Side-chain replacements in a nanobody designed against ribonuclease P protein component 1

The target is ribonuclease P protein component 1 from Methanocorpusculaceae.

Target sequence: MITPQNILRHELIGLLVSVESSPNRYEEGISGVIVDETRNTLRIHTGNGIKCLEKQCKLLRVTLPDSVQVIIDGNALSVSPTRRVSMRVSPYRKV

Starting nanobody, numbered sequentially along the chain: EVQVVESGGGLVQPGGSLRLSCAASGFTFGSEIINIGWYRQAPGNQHERVAIIIDEDMKYYPDSVKGRFTISRDNAKNTGYLQMNSLKSEDTAVYYCATIIQDSNGDFRYYWGQGTQVTVSS

Folding the sequences together gives this model.
């Protein structure tokens, strides 16, 4: 199961997320299921359609499948999902 | 309330195949299954997600099963499937289905099944 300790090493697609804090106040409280992730963005299936959000400068509340919640600094997510996993598994690999 | 039930587990020899099913029922009017995911946990090992499907163009697998496992869903039956080919002893685990369902109020929840045992042994 994905956990708070390893969440940065896992793909976030398919997880529940909400915006806990954002420089843009109107983004706070946006919630739904992550359906796509790029290096710098998340696309979220909300009740009001798909929203595309920048990761930077946001705190994201992720609800894990076991209902545990994790607050993640969006800046820590600003690498591609594939690269994040590779870096964590093989720290000596050239990036 | 929504219920999720896995089936199709069993004992199989290395190199064999199994097809798991994940049937969801008990929906309220206006509810939608957003995704269907498969997770596994073996005794003494960490758990892992082995597949997730959001729609036919959005399927994701870790490297440990990519090319061997195929996820699909049948929205008319509210059922997800995991086709597992070229099974290895390392695939031995309890396999759990998890879904995210959005209700008519727009709220999202996880729903889990009870798990189905897959054993790959000669």
């Amino acid at each position: 199961m994905i956990t708070p300790q390893n969440i940065l090493r896992h793909e976030l697609i398919g997880l529940l997320v909400s915006v806990e804090s954002s420089p843009n106040r109107y983004e706070e409280g946006i919630s739904g299921v992550i359906v796509d992730e790029t290096r710098n963005t998340l696309r979220i299936h909300t009740g009001n359609g798909i929203k595309c959000l920048e990761k930077q400068c946001k705190l994201l509340r992720v609800t894990l499948p076991d209902s545990v919640q994790v607050i993640i600094d969006g800046n820590a997510l600003s690498v591609s999902p594939t690269r994040r996993v590779s870096m964590r598994v093989s720290p000596y690999r050239k990036v | 309330e929504v219920q999720v039930v896995e089936s199709g587990g069993g004992l199989v020899q290395p190199g064999g195949s199994l097809r798991l099913s994940c049937a969801a029922s008990g929906f309220t009017f206006g509810s939608e299954i957003i995704n269907i995911g498969w997770y596994r946990q073996a005794p003494g090992n960490q758990h892992e997600r082995v597949a997730i499907i959001i729609d036919e163009d959005m399927k994701y697998y870790p490297d440990s099963v990519k090319g061997r496992f195929t996820i699909s869903r049948d929205n008319a039956k509210n059922t997800g499937y995991l086709q597992m080919n070229s099974l290895k002893s390392e695939d031995t685990a309890v396999y759990y289905c998890a879904t995210i369902i959005q209700d008519s109020n727009g709220d999202f929840r996880y729903y889990w099944g009870q798990g189905t045992q897959v054993t790959v042994s000669s």

All structures and binding outcomes described here come from computation rather than measurement.

The first mutant carries phenylalanine in place of the binder's Tyr60 and valine in place of Tyr110; predicted binding is greatly diminished. Originally, Tyr60 in CDR2 rests on target Ile13, while Tyr110 in CDR3 lies against target Leu16, Thr63, Leu64 and Pro65 and hydrogen-bonds to the backbone of Leu16 and Thr63. Valine offers neither that reach nor a hydroxyl, but the mutant cannot be placed reliably, so the cause is uncertain. The starting design remains the baseline.

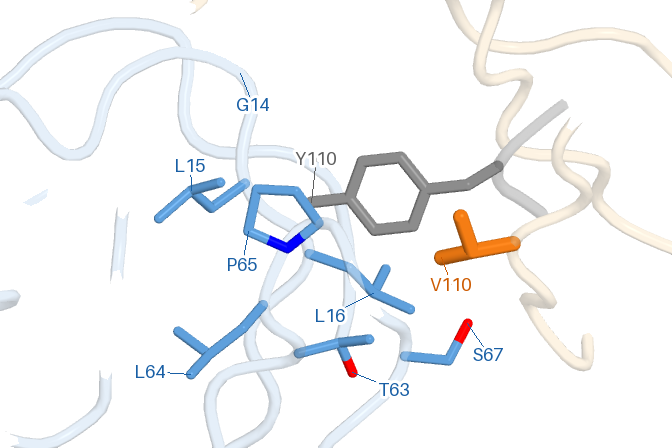
Valine in place of Tyr110 near target Leu16, Thr63 and Pro65, with the old side chain gray, the new one orange and target residues blue. Here and below, any dashes link polar atoms that lie close in one sampled model; the text counts only contacts that most of the models share.

Once leucine is put in place of Asp55, the modelled interaction is strengthened. The CDR2 aspartate has no lasting partner, whereas leucine meets target His45, and binder Ile54 and Met58 gain contacts with target Ile13 and Val35, respectively. A nonpolar side chain appears to suit this patch, and the mutant becomes the baseline.

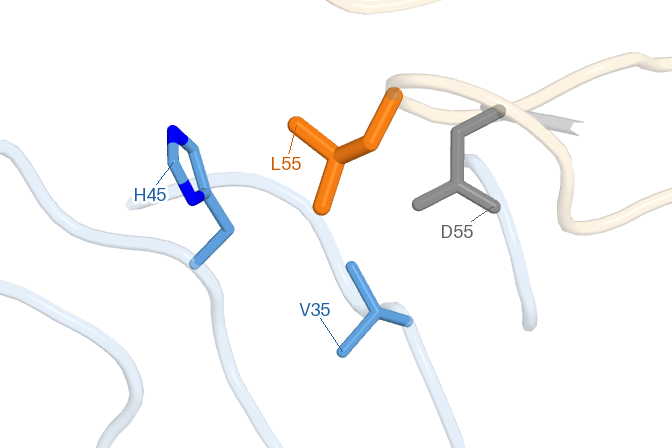
Leucine in place of Asp55 beside target Val35 and His45, with the old binder superimposed on the new pose.

The binder bearing valine in place of Met58 and glycine in place of Phe108 is predicted to engage the target about as tightly as the baseline does. Position 58 releases target Val35, and position 108, formerly against target Leu16, Gly32 and Val33, only grazes Leu16. New contacts may compensate: binder Gln102 hydrogen-bonds to target His45, and binder Leu55 reaches Val35. Neither replacement is kept.

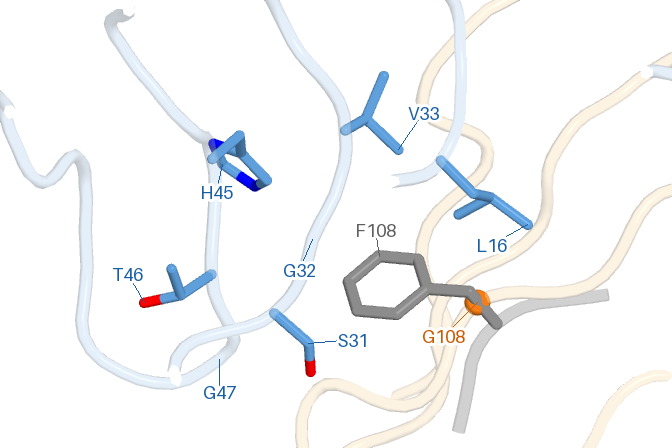
Glycine in place of Phe108, with target Leu16, Gly32 and Val33.

When introduced together, tyrosine in place of Met58 and glutamine in place of Phe108 impair predicted binding. Tyrosine maintains the contact with target Val35, while glutamine keeps target Leu16 and Gly32 but loses Val33. Lost nonpolar contact without new bonds elsewhere may explain the decline, although the tyrosine could also contribute.

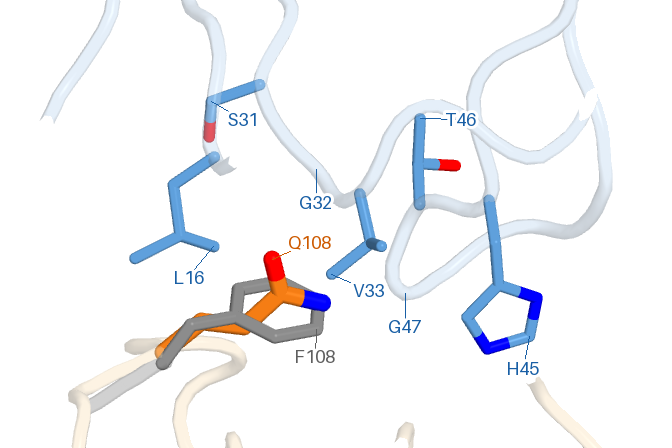
Glutamine in place of Phe108, with target Leu16, Gly32 and Val33.

Given tyrosine in place of Asn35 and arginine in place of Tyr110, computed binding drops sharply. In the baseline, Asn35 of CDR1 hydrogen-bonds to the backbone of target Gly14, so both replacements alter side chains that grip the target's main chain. No dependable complex emerges to show which matters more.

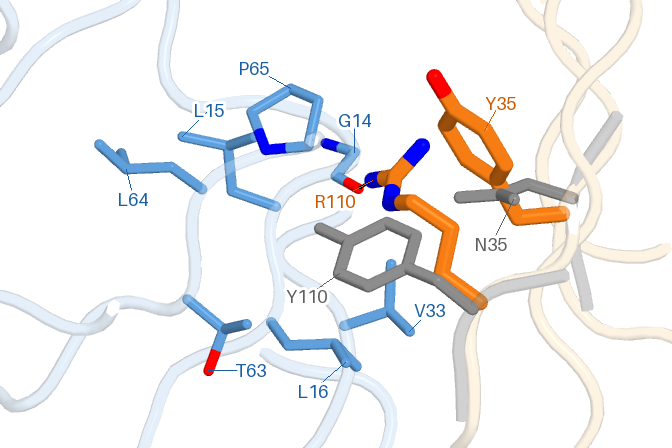
Tyrosine in place of Asn35 and arginine in place of Tyr110, with target Gly14, Leu16 and Thr63.

The next mutant carries tyrosine in place of Ile34 and valine in place of Ile54; predicted binding is enhanced. Tyr34 retains the isoleucine's contacts with target Val33 and His45 and extends to Thr46, hydrogen-bonding to its backbone. The smaller Val54 touches target Val35 as well as Ile13. Binder Leu55 gains target Val35 and Ile50, binder Met58 leaves Val35, and binder Phe108 trades target Val33 for Ser31. The added bond and the repacking may both help, and the pair enters the baseline.

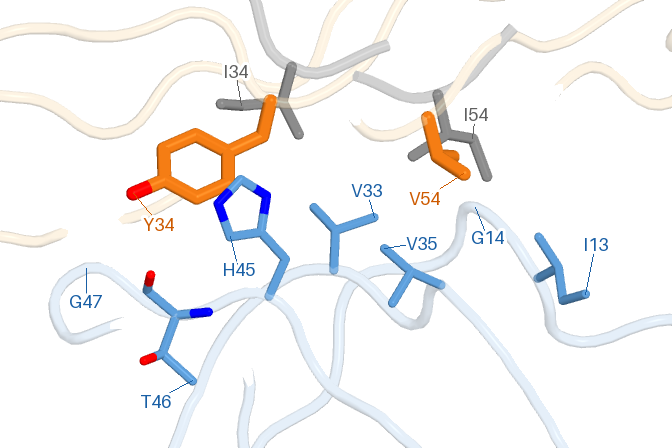
Tyrosine in place of Ile34 and valine in place of Ile54, with target Ile13, Val33, Val35, His45 and Thr46.

Once arginines stand in place of Tyr60 and Gln102, the modelled interaction is strengthened. Arg60 preserves the contact with target Ile13 and adds a salt bridge to Glu11, while Arg102 settles against target Gly47, which glutamine only brushed. Charge pairing is a plausible source of the gain, though the two effects are not separated. Both arginines are carried forward.

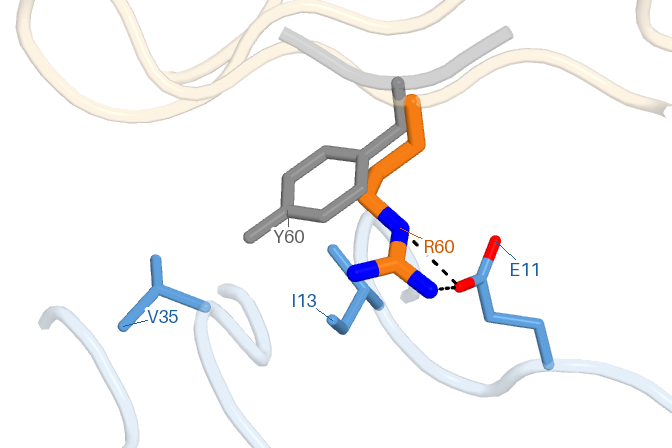
Arginine in place of Tyr60, with target Glu11, Ile13 and Val35.

The binder bearing asparagine in place of Arg60 and valine in place of Tyr110 is expected to engage the target far less tightly than the baseline does. Its position on the target is unresolved. Chemically, asparagine cannot sustain the salt bridge to target Glu11, nor valine the side-chain hydrogen bonds to target Leu16 and Thr63.

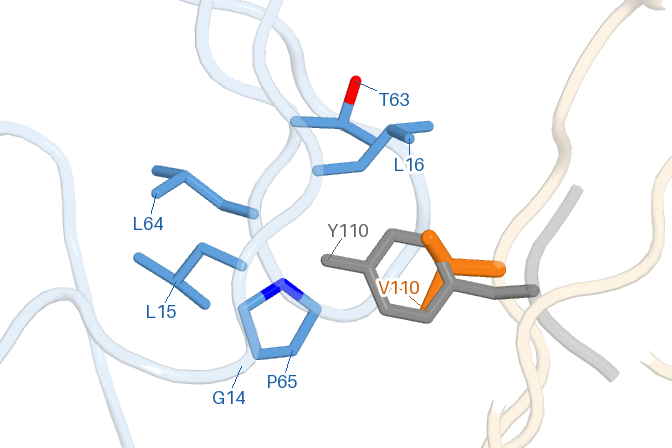
Valine in place of Tyr110, with target Leu16, Thr63, Leu64 and Pro65.

When introduced into the baseline, isoleucine in place of Asn35 and glutamine in place of Tyr110 severely impair predicted binding. Isoleucine has no polar group to offer target Gly14, and glutamine, although able to hydrogen-bond, lacks the ring that covers target Leu16 and Pro65. These remain inferences, since the model yields no trustworthy arrangement.

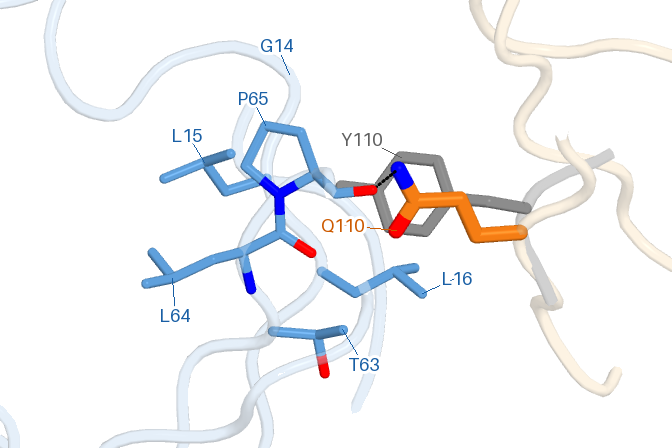
Glutamine in place of Tyr110, with target Leu16, Thr63 and Pro65.

Given methionine in place of Leu55 and asparagine in place of Phe108, computed binding falls steeply. Methionine keeps the leucine's partners, target Val35, His45 and Ile50, but asparagine holds only target Leu16, losing Ser31 and Gly32. The hydrogen bond from binder Tyr34 also moves from the backbone of target Thr46 to that of Gly47. Uncompensated loss of the ring may contribute, but methionine cannot be excluded.

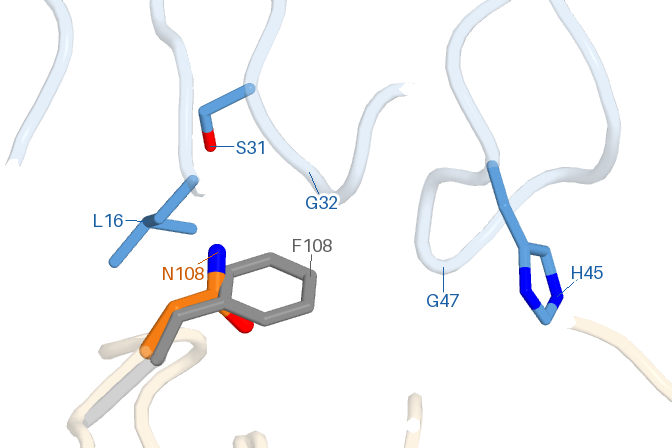
Asparagine in place of Phe108, with target Leu16, Ser31 and Gly32.

Another mutant carries leucine in place of Ile52 and arginine in place of Leu55; predicted binding is greatly diminished. Leu52 keeps target Gly14 and adds Ile13, whereas Arg55 abandons target Val35, His45 and Ile50. Binder Val54 and Phe108 lose target Ile13 and Ser31, respectively. A charged group probably fits poorly on the largely nonpolar patch that Leu55 occupied.

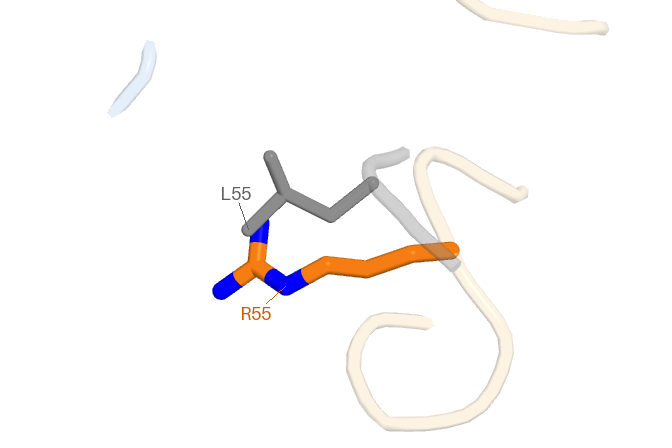
Arginine in place of Leu55, with the old binder superimposed on the new pose and no target residue near enough to draw.

Once histidine is put in place of Arg60 and phenylalanine in place of Tyr110, the modelled interaction is severely undermined. His60 still touches target Ile13, but target Glu11 loses its salt bridges to both position 60 and binder Arg49. Phe110 stays against target Thr63, Leu64 and Pro65, without the Leu16 contact or the backbone hydrogen bonds. Packing alone thus seems insufficient at one or both positions.

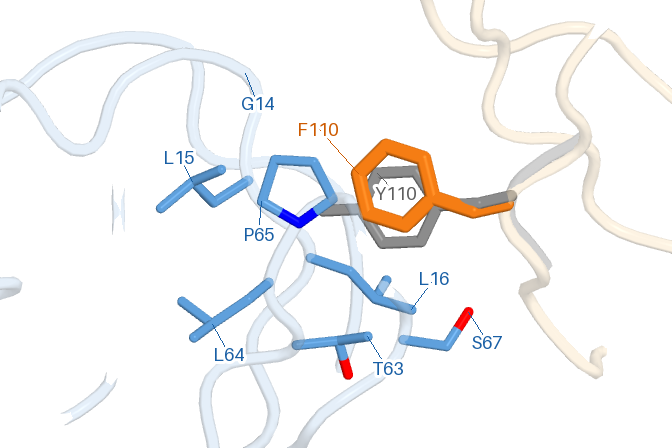
Phenylalanine in place of Tyr110, with target Leu16, Thr63, Leu64 and Pro65.

The binder bearing glutamate in place of Tyr34 and phenylalanine in place of Tyr110 is predicted to hold the target far less tightly than the baseline does. Glu34 touches target Val33 and hydrogen-bonds to His45 but loses Thr46, and Phe110 retains only target Pro65. Binder Val54 loses its contacts and Arg49 its salt bridge, although binder Met58 and Phe108 regain target Val35 and Val33. The missing hydroxyl at position 110, shared with the preceding mutant, is a likely contributor.

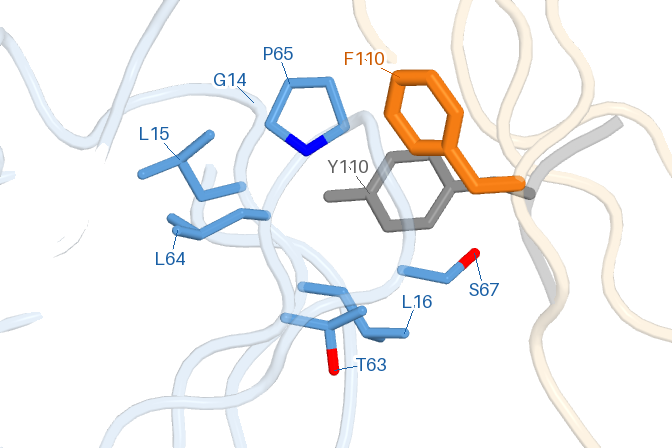
Phenylalanine in place of Tyr110, near target Leu16, Thr63 and Pro65.

When introduced together, tryptophan in place of Leu55 and serine in place of Arg102 strongly impair predicted binding. Tryptophan keeps target His45 but not Val35 or Ile50, and serine does not hold target Gly47. Binder Tyr34 loses its bond to target Thr46, while binder Val54 and Phe108 lose target Ile13 and Ser31. The bulky indole may displace its neighbors, though shortening residue 102 could also matter.

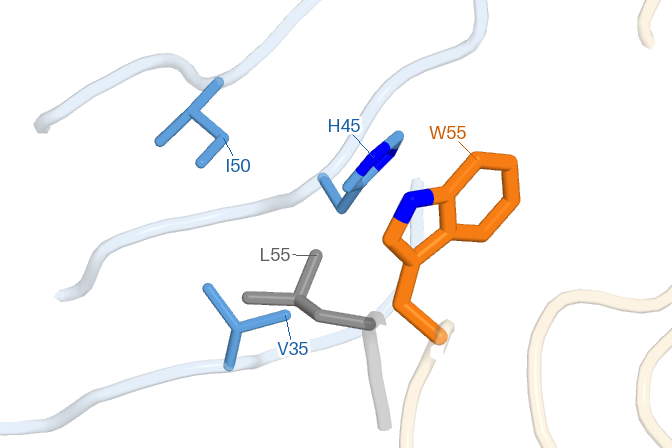
Tryptophan in place of Leu55, with target Val35, His45 and Ile50.

Given methionine in place of Val54 alone, computed binding drops sharply. The longer side chain meets target Gly14 instead of Ile13 and Val35. Binder Leu55 also loses target Val35 and Ile50, and binder Tyr34 no longer lies against target Thr46. A compact, branched residue here apparently lets the surrounding side chains seat closely.

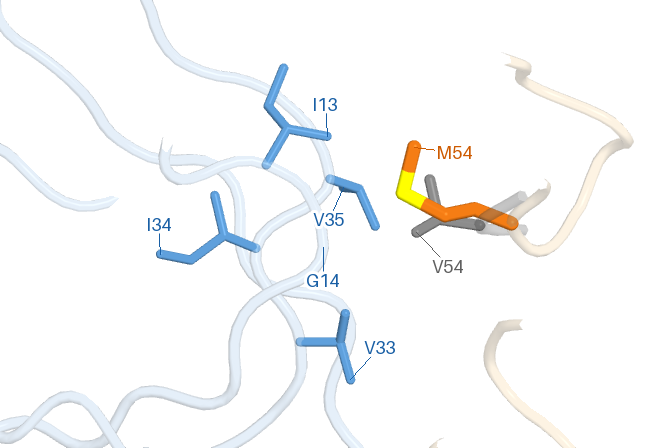
Methionine in place of Val54, with target Ile13, Gly14 and Val35.

A further mutant carries only leucine in place of Ile52; predicted binding is roughly preserved. Leu52 touches target Ile13 as well as Gly14, perhaps offsetting the packing that binder Tyr39, Val54 and Arg60 lose against target Pro65, Ile13 and Glu11, respectively. It is not kept, but its tolerance points to Arg55 as the main liability when the two were combined.

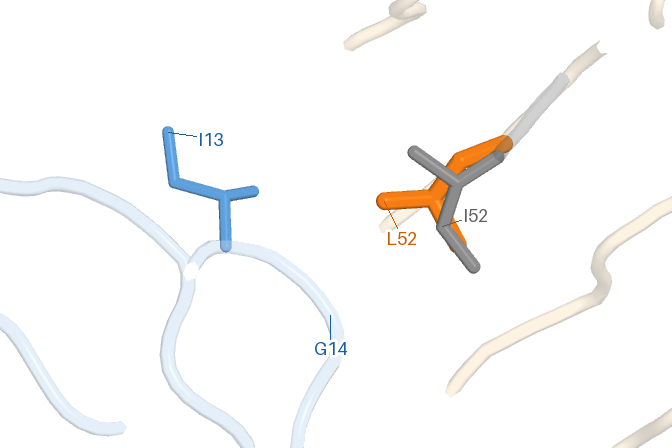
Leucine in place of Ile52, with target Ile13 and Gly14.

The best design overall carries Tyr34, Val54, Leu55, Arg60 and Arg102. Its interface is modelled with confidence, and it is predicted to bind far better than the starting nanobody.

Final sequence: EVQVVESGGGLVQPGGSLRLSCAASGFTFGSEIYNIGWYRQAPGNQHERVAIIVLEDMKRYPDSVKGRFTISRDNAKNTGYLQMNSLKSEDTAVYYCATIIRDSNGDFRYYWGQGTQVTVSS

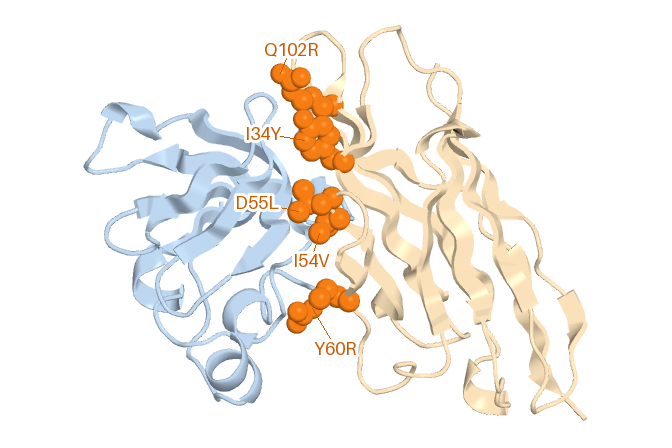
The final complex, with the target pale blue, the binder pale orange and side chains that differ from the start as orange spheres.

The predictions favor a binder that combines hydrogen bonds to the target's backbone with closely fitted nonpolar contacts. Binder Tyr110 appears central: every mutant lacking it fares far worse, even with phenylalanine, although it is never replaced alone. Binder Tyr34 and Asn35 add backbone bonds at target Thr46 and Gly14. In CDR2, the preferred set is a compact valine at 54, leucine at 55 against target Val35, His45 and Ile50, and arginine at 60, which joins binder Arg49 at target Glu11. Position 52 accepts isoleucine or leucine. In CDR3, Arg102 supplies contact with target Gly47, and Phe108 seems useful unless other contacts compensate. Binder Tyr39, His47, Ile100 and Trp112 also touch the target but are untested.

The predictions disfavor methionine at 54 and, on the evidence of paired replacements, charged or very bulky residues at 55, polar amides at 108 and any loss of the tyrosine at 110.